# Substitutions in a nanobody against a DivIVA domain protein

The target is a DivIVA domain-containing protein from Actinoplanes missouriensis. Its binding site is mostly helical, with hydrophobic residues such as Leu21, Val24, Val28 and Leu71 among charged ones such as Asp18, Glu25 and Arg70, and it includes the N-terminal loop.

Target sequence: MTSTFTVVLRGYDRDRVDQLLGEVEAAVASADPVKRESARRRLLDPDLVVVLRGYARDEVDAALKEAAQRLSDA

Starting nanobody: EVQLVESGGGQVETGGSLRLSCQASGSISSIFFMAWFRQRPGKEREFVATISMLRPSTTYGSSVKGRFTISRDNAKSTVYLQMNSLKPEDTAVYYCYAWSLYSESWGQGTQVTVSS

Computed backbone of the complex, before any changes:
Amino acid sequence: MTSTFTVVLRGYDRDRVDQLLGEVEAAVASADPVKRESARRRLLDPDLVVVLRGYARDEVDAALKEAAQRLSDA
Amino acid sequence: EVQLVESGGGQVETGGSLRLSCQASGSISSIFFMAWFRQRPGKEREFVATISMLRPSTTYGSSVKGRFTISRDNAKSTVYLQMNSLKPEDTAVYYCYAWSLYSESWGQGTQVTVSS
């Protein structure tokens, strides 16, 4: 398992971020327009929580913005 | 940037098996998931299987579930598609796909032909 995000104090909950990216995977892989729209909406309002040790917020924010843009380009 | 090279395609009789390989190179540590898609004659590209790089998770398209298995070998930076119980309807160009932090990448495709 490759880690693409830095773990820092007061970062986003890692499980929540991983789950959100898993939803992107399902949307892209299925090519289902409903799942694609749902995933894109989640990326724009991700309901992420800040925890003591989590993924760097700026890195996650950039990755989610990029992912939302790719889902729109379909 | 991620580069993908597929191999393992060919011709096989109905009921036979093939194993496709997709070797990734470049910025492979940035890949979130890899997948196989296929394009059957006269049809649009469709999802076949995906494997997560973040979790031990795989997902299959309904028409291949139970017959195809996606797997990975991290030491070789390679993802495989084991295709069993092949049918003429599986005839297609199979494409490897990677979703990474910085880009989407597609392979050039490998032809699979299943004869009756």
């Amino acid at each position: 398992m490759t880690s693409t995000f830095t773990v820092v104090l007061r970062g986003y909950d890692r499980d929540r971020v991983d789950q959100l990216l898993g939803e992107v995977e399902a949307a892209v892989a299925s090519a289902d327009p409903v799942k694609r729209e749902s995933a894109r909406r989640r990326l724009l309002d991700p309901d992420l929580v800040v925890v003591l040790r989590g993924y760097a917020r700026d890195e996650v924010d950039a990755a989610l913005k990029e992912a939302a843009q790719r889902l729109s380009d379909a | 940037e991620v580069q993908l090279v597929e191999s393992g395609g060919g011709q096989v009789e109905t009921g036979g098996s093939l194993r496709l390989s997709c070797q990734a190179s470049g910025s492979i540590s940035s890949i979130f998931f890899m997948a196989w898609f296929r394009q059957r004659p006269g049809k649009e590209r469709e999802f076949v299987a995906t494997i997560s790089m973040l979790r031990p998770s795989t997902t299959y398209g309904s028409s291949v579930k139970g017959r195809f298995t996606i797997s990975r070998d991290n030491a070789k930076s390679t993802v495989y598609l084991q295709m069993n119980s092949l049918k003429p309807e599986d005839t297609a160009v199979y494409y490897c796909y990677a979703w990474s932090l910085y880009s989407e990448s597609w392979g050039q495709g490998t032809q699979v032909t299943v004869s009756s």

Residues are numbered sequentially along each chain, with no antibody numbering scheme, and all substitutions are in the nanobody. Every structure, and every gain, loss or tie in binding, is a computational estimate rather than a measurement. Each variant is built on the best design so far and compared with it.

## S29L, F33Y and W99M

In silico, S29L, F33Y and W99M together should sharply lower affinity. Beforehand, CDR1's Ser29 touches target Thr2, and Phe33 rests on target Glu25 and Val28. CDR3's Trp99 covers target Val24, Val28, Ala67, Arg70 and Leu71. Methionine may cover this patch less well than a ring, but the variant has no reliable pose and no single substitution can be blamed.

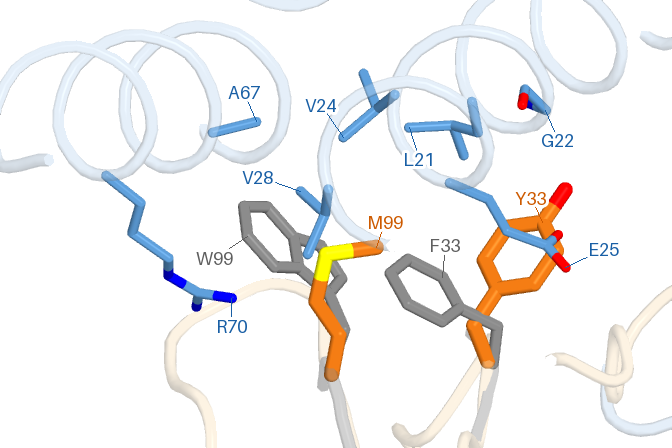
W99M and F33Y laid onto the earlier pose near target Val24, Glu25, Val28 and Arg70, with old side chains gray, new ones orange and target residues blue. Each close-up shows one of several predicted models, with close polar atoms joined by dashes; some don't hold up in repeat predictions, and the text doesn't count them.

## S29I and L54M

S29I with L54M greatly weakens predicted affinity. Isoleucine puts a branched, nonpolar group where Ser29 meets target Thr2, while flexible methionine replaces CDR2's Leu54 against target Met1 and Leu21. The variant cannot be placed with confidence, so contacts do not explain the loss.

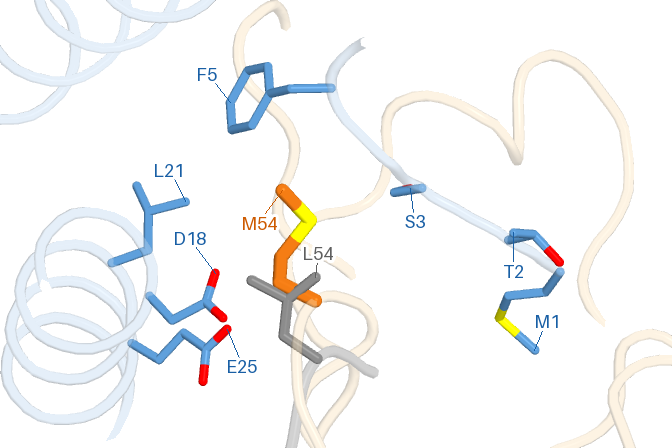
L54M beside target Met1, Asp18 and Leu21.

## W99D and Y102H

The W99D/Y102H variant's computed affinity falls steeply, and no dependable pose emerges. CDR3's Tyr102 only grazes target Glu66 and Arg70, whereas Trp99 covers the hydrophobic patch. A short, charged aspartate plausibly suits that patch poorly, although histidine may contribute too.

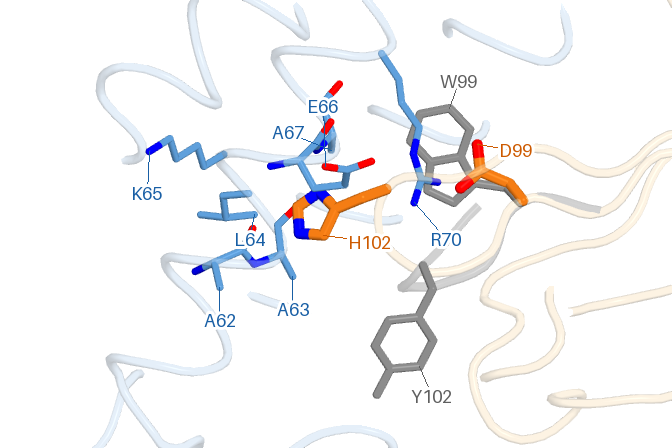
W99D and Y102H laid onto the earlier pose near target Glu66, Ala67 and Arg70.

## L101R

The predicted effect of L101R is favorable for binding. In CDR3, Leu101 lies against target Ala63 and makes a backbone hydrogen bond to target Arg70. Arginine keeps that bond and reaches further, packing on target Phe5, hydrogen bonding to the backbone of target Thr4 and forming a salt bridge with target Glu59. Its length and charge probably account for the gain. L101R is carried forward.

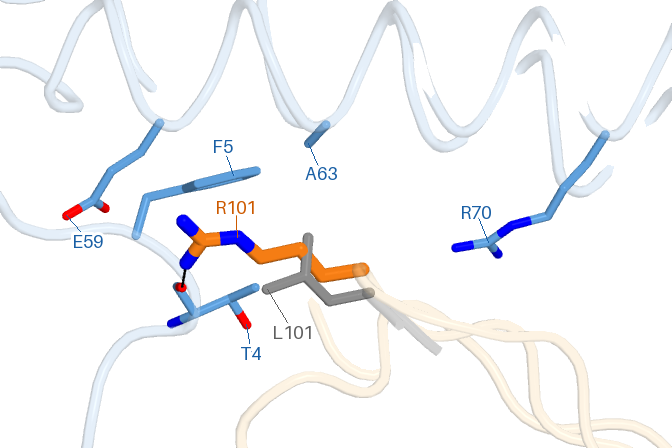
L101R with target Thr4, Phe5, Glu59, Ala63 and Arg70.

## T50N and S52H

With T50N and S52H, modelled binding weakens severely. Both sit in CDR2 facing target Glu25, which Thr50 hydrogen bonds to and Ser52 only brushes. Larger side chains might crowd the glutamate or disturb that bond, but without a trustworthy pose this remains a guess.

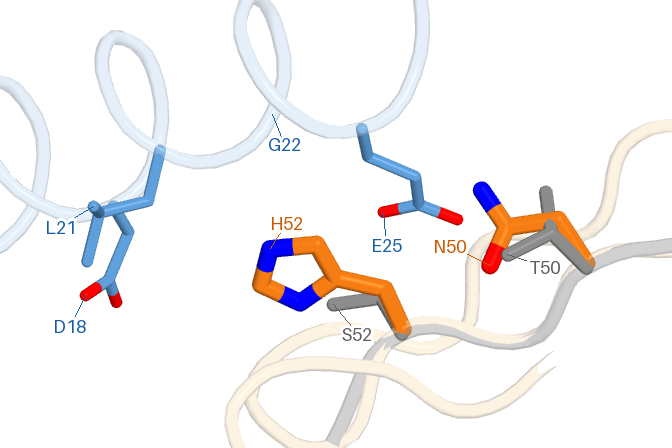
T50N and S52H laid onto the earlier pose near target Leu21, Gly22 and Glu25.

## S103E and E104W

Against the best design so far, S103E with E104W is predicted to bind far worse. These CDR3 positions both meet target Arg70, Ser103 through a backbone hydrogen bond and Glu104 through packing. Moving the negative charge and adding a bulky ring leaves no credible pose, so the cause is unresolved.

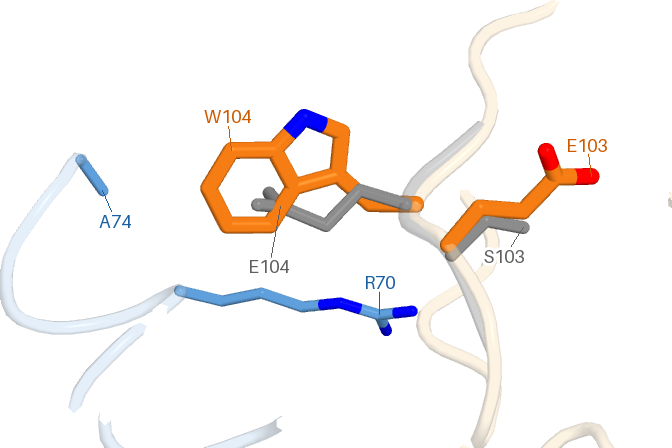
S103E and E104W near target Arg70 and Ala74.

## Y97K

In silico, Y97K should reduce affinity drastically. Tyr97, at the base of CDR3, packs against target Val28, and the lysine variant has no reliable pose. This lone substitution suggests that a flexible, charged chain cannot replace the ring, whether in covering the valine or in supporting the loop.

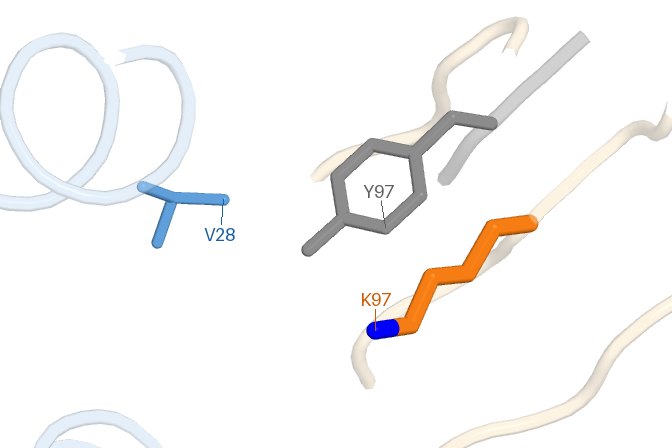
Y97K beside target Val28.

## F32L and S57R

F32L with S57R improves predicted affinity. In CDR1, Leu32 keeps the phenylalanine's contacts with target Thr4, Phe5 and Leu21. In CDR2, Ser57 has no stable partner, but Arg57 forms salt bridges with target Asp18 and Glu25. Nanobody Arg55 also pairs with target Asp15, while Thr50 lets go of target Glu25.

Matching positive charge to this acidic surface is a plausible explanation, though neither substitution is tested alone. Both are kept.

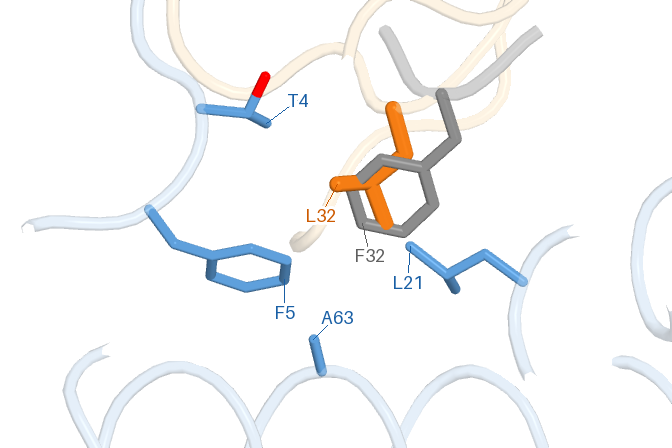
F32L with target Thr4, Phe5, Leu21 and Ala63.

## L54G, W99F and Y102F

The L54G/W99F/Y102F variant's computed affinity increases. Phe99 covers the same target residues as tryptophan, so a smaller ring appears sufficient. Phe102 packs against target Glu66, which tyrosine only skimmed.

Leu54 by now lies on target Thr4, Phe5 and Leu21, and glycine gives up that packing. Its neighbor Arg55 gains a hydrogen bond to the backbone of target Arg14, despite their like charges, while Leu32 loses target Phe5 and Leu21. Glycine may let CDR2 settle differently, but the credit cannot be divided. All three substitutions are carried forward.

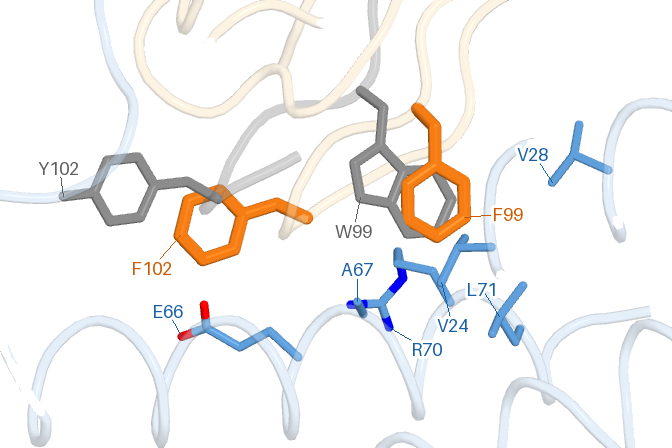
W99F and Y102F with target Val24, Val28, Glu66, Ala67, Arg70 and Leu71.

## S52R

The predicted effect of S52R is roughly neutral for binding. Where serine hardly reaches target Glu25, arginine forms a salt bridge with it, packs on target Leu21 and hydrogen bonds to the backbone of target Asp18. However, nanobody Arg57 loses its own bridge to that glutamate. One arginine seems simply to displace the other, and Ser52 stays.

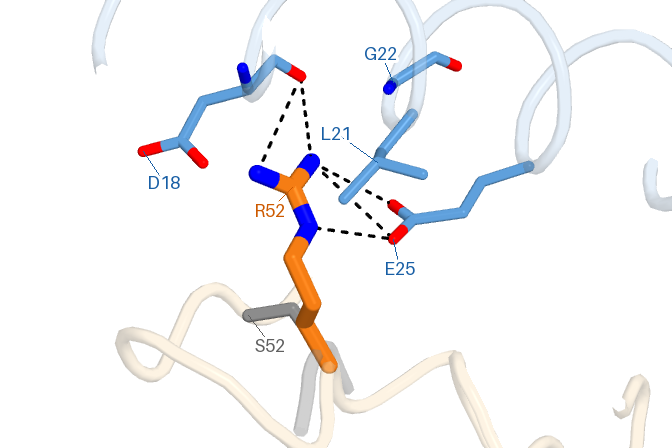
S52R with target Asp18, Leu21, Gly22 and Glu25.

## R101L

With R101L, modelled binding weakens. In the best design so far, Arg101's salt bridge is with target Glu66. Restoring leucine preserves packing on target Ala63 and Glu66 and the backbone bond to target Arg70, but removes the bridge. Nanobody Phe102 also loses its hold on the glutamate. This supports a role for the charge pairing, and Arg101 is retained.

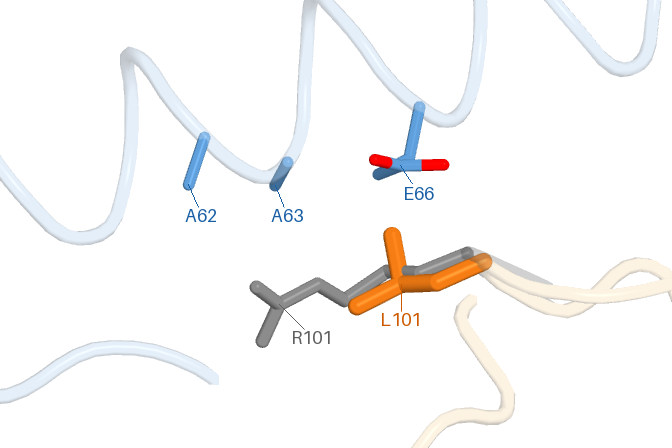
R101L beside target Ala62, Ala63 and Glu66.

## R57H and S100N

Compared with the best design so far, R57H with S100N is predicted to bind much worse. Histidine, shorter and mostly uncharged, gives up Arg57's salt bridge to target Glu25. CDR3 position 100 stays at the fringe of target Arg70 with either side chain. The lost bridge is the likelier cause, even though nanobody Thr50 regains its hydrogen bond to the glutamate.

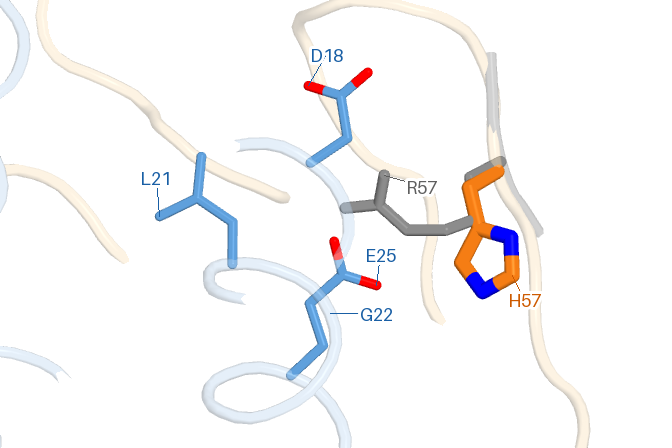
R57H near target Asp18, Leu21, Gly22 and Glu25.

## L32R, S52Q and S100D

In silico, L32R, S52Q and S100D should cut affinity substantially. Leu32 packs on target Thr4, while Ser52 and Ser100 have only glancing contact with target Glu25 and Arg70, respectively. Arginine may fit poorly where nonpolar residues have served, but no convincing pose is available to separate the three effects.

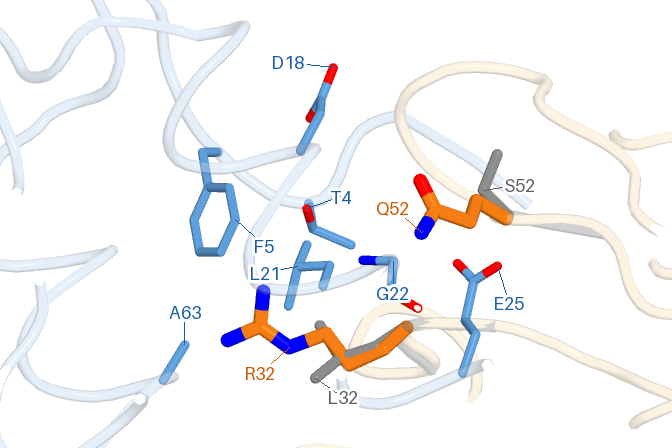
L32R and S52Q laid onto the earlier pose near target Thr4, Phe5, Leu21 and Glu25.

## R101K and E104N

R101K with E104N greatly weakens predicted affinity. Lys101 keeps the positive charge and the contacts with target Ala63 and Arg70, yet misses the salt bridge to target Glu66. Glu104, which in the best design so far pairs with target Arg36, becomes a neutral asparagine resting on target Arg70. Nanobody Phe99 also slips off target Leu71. Losing both charge pairings probably matters, though their shares are unknown.

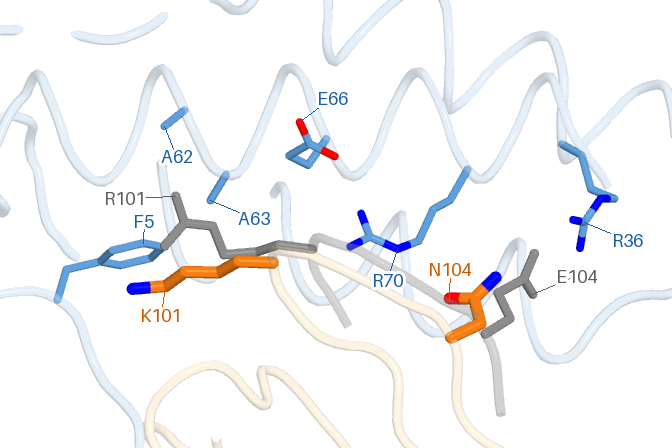
R101K and E104N with target Arg36, Ala63, Glu66 and Arg70.

## M53F, S103G and E104D

The M53F/S103G/E104D variant's computed affinity drops sharply. CDR2's Met53 packs on target Met1, whereas phenylalanine only skims the N-terminal loop. Gly103, like the serine by this stage, hardly touches target Arg70. Asp104 keeps its charge but loses the bridge to target Arg36, perhaps because it is too short. Nanobody Phe99 again loses target Leu71, so the damage may be spread across the interface.

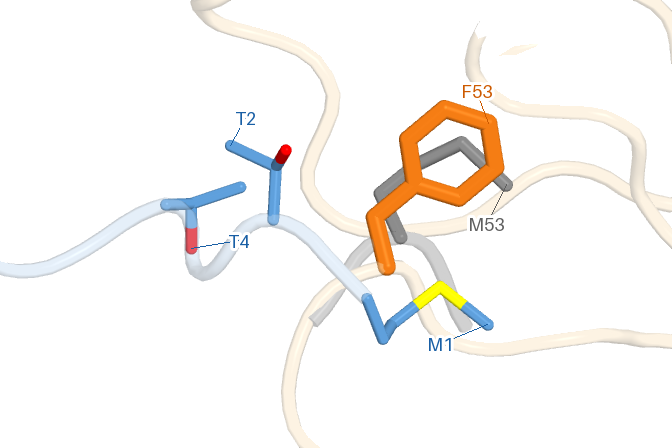
M53F beside target Met1, Thr2 and Thr4.

## F33N

The predicted effect of F33N is strongly unfavorable for binding. Phe33 lies across target Val24, Glu25 and Val28, and with asparagine no reliable pose remains. A small polar amide probably cannot supply the broad nonpolar face that this stretch of helix accommodates.

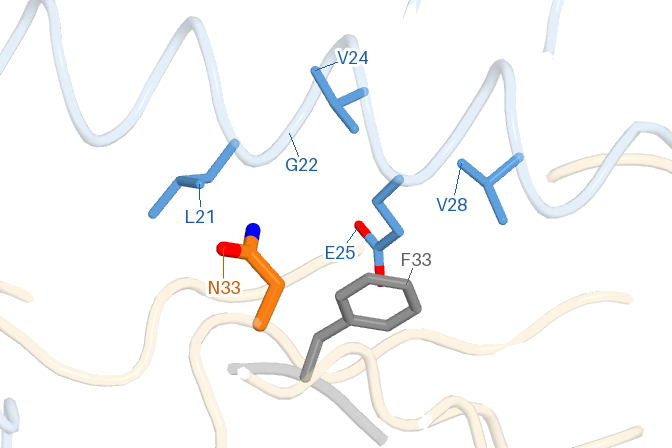
F33N near target Val24, Glu25 and Val28.

## The best design and what the target favors

The best design overall carries F32L, L54G, S57R, W99F, R101 from L101R, and Y102F. It is predicted to bind far better than the starting nanobody, with a confidently modelled interface.

Final sequence: EVQLVESGGGQVETGGSLRLSCQASGSISSILFMAWFRQRPGKEREFVATISMGRPRTTYGSSVKGRFTISRDNAKSTVYLQMNSLKPEDTAVYYCYAFSRFSESWGQGTQVTVSS

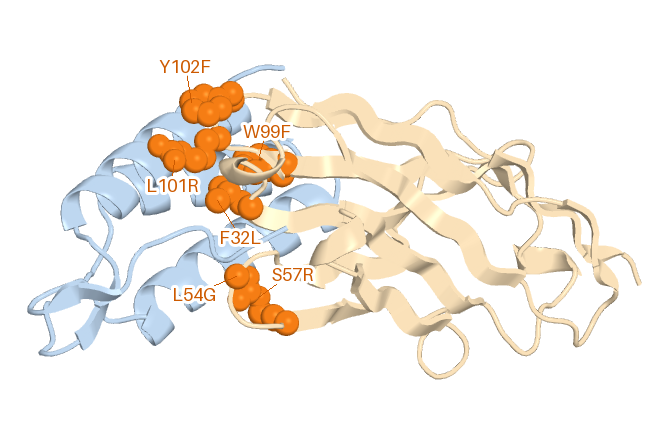
The final complex, with the target pale blue, the nanobody pale orange and side chains that differ from the start shown as orange spheres.

The predictions favor an aromatic core. Nanobody Phe33, Tyr97 and Phe99 converge on target Val28, with Phe99 extending over target Val24, Ala67 and Leu71. The evidence is clearest at positions 33 and 97, where single polar or charged replacements are very costly. Position 99 accommodates either tryptophan or phenylalanine.

Around this core, the predictions favor long side chains of complementary charge. Nanobody Arg55 meets target Asp15 and Asp18, Arg57 meets target Glu25, Arg101 meets target Glu66, and Glu104 meets target Arg36. Arginine at 101 is the best-supported choice, having been compared with leucine in both directions. At the edge, nanobody Leu32 and Met53 offer nonpolar packing to the target's N-terminal loop.

The models argue against replacing the core rings with small polar or charged residues. They also suggest caution with shorter substitutes in the salt bridges, even of the same charge, although those are tested only in combinations. A further arginine aimed at target Glu25 brings no predicted gain once that residue already has a partner.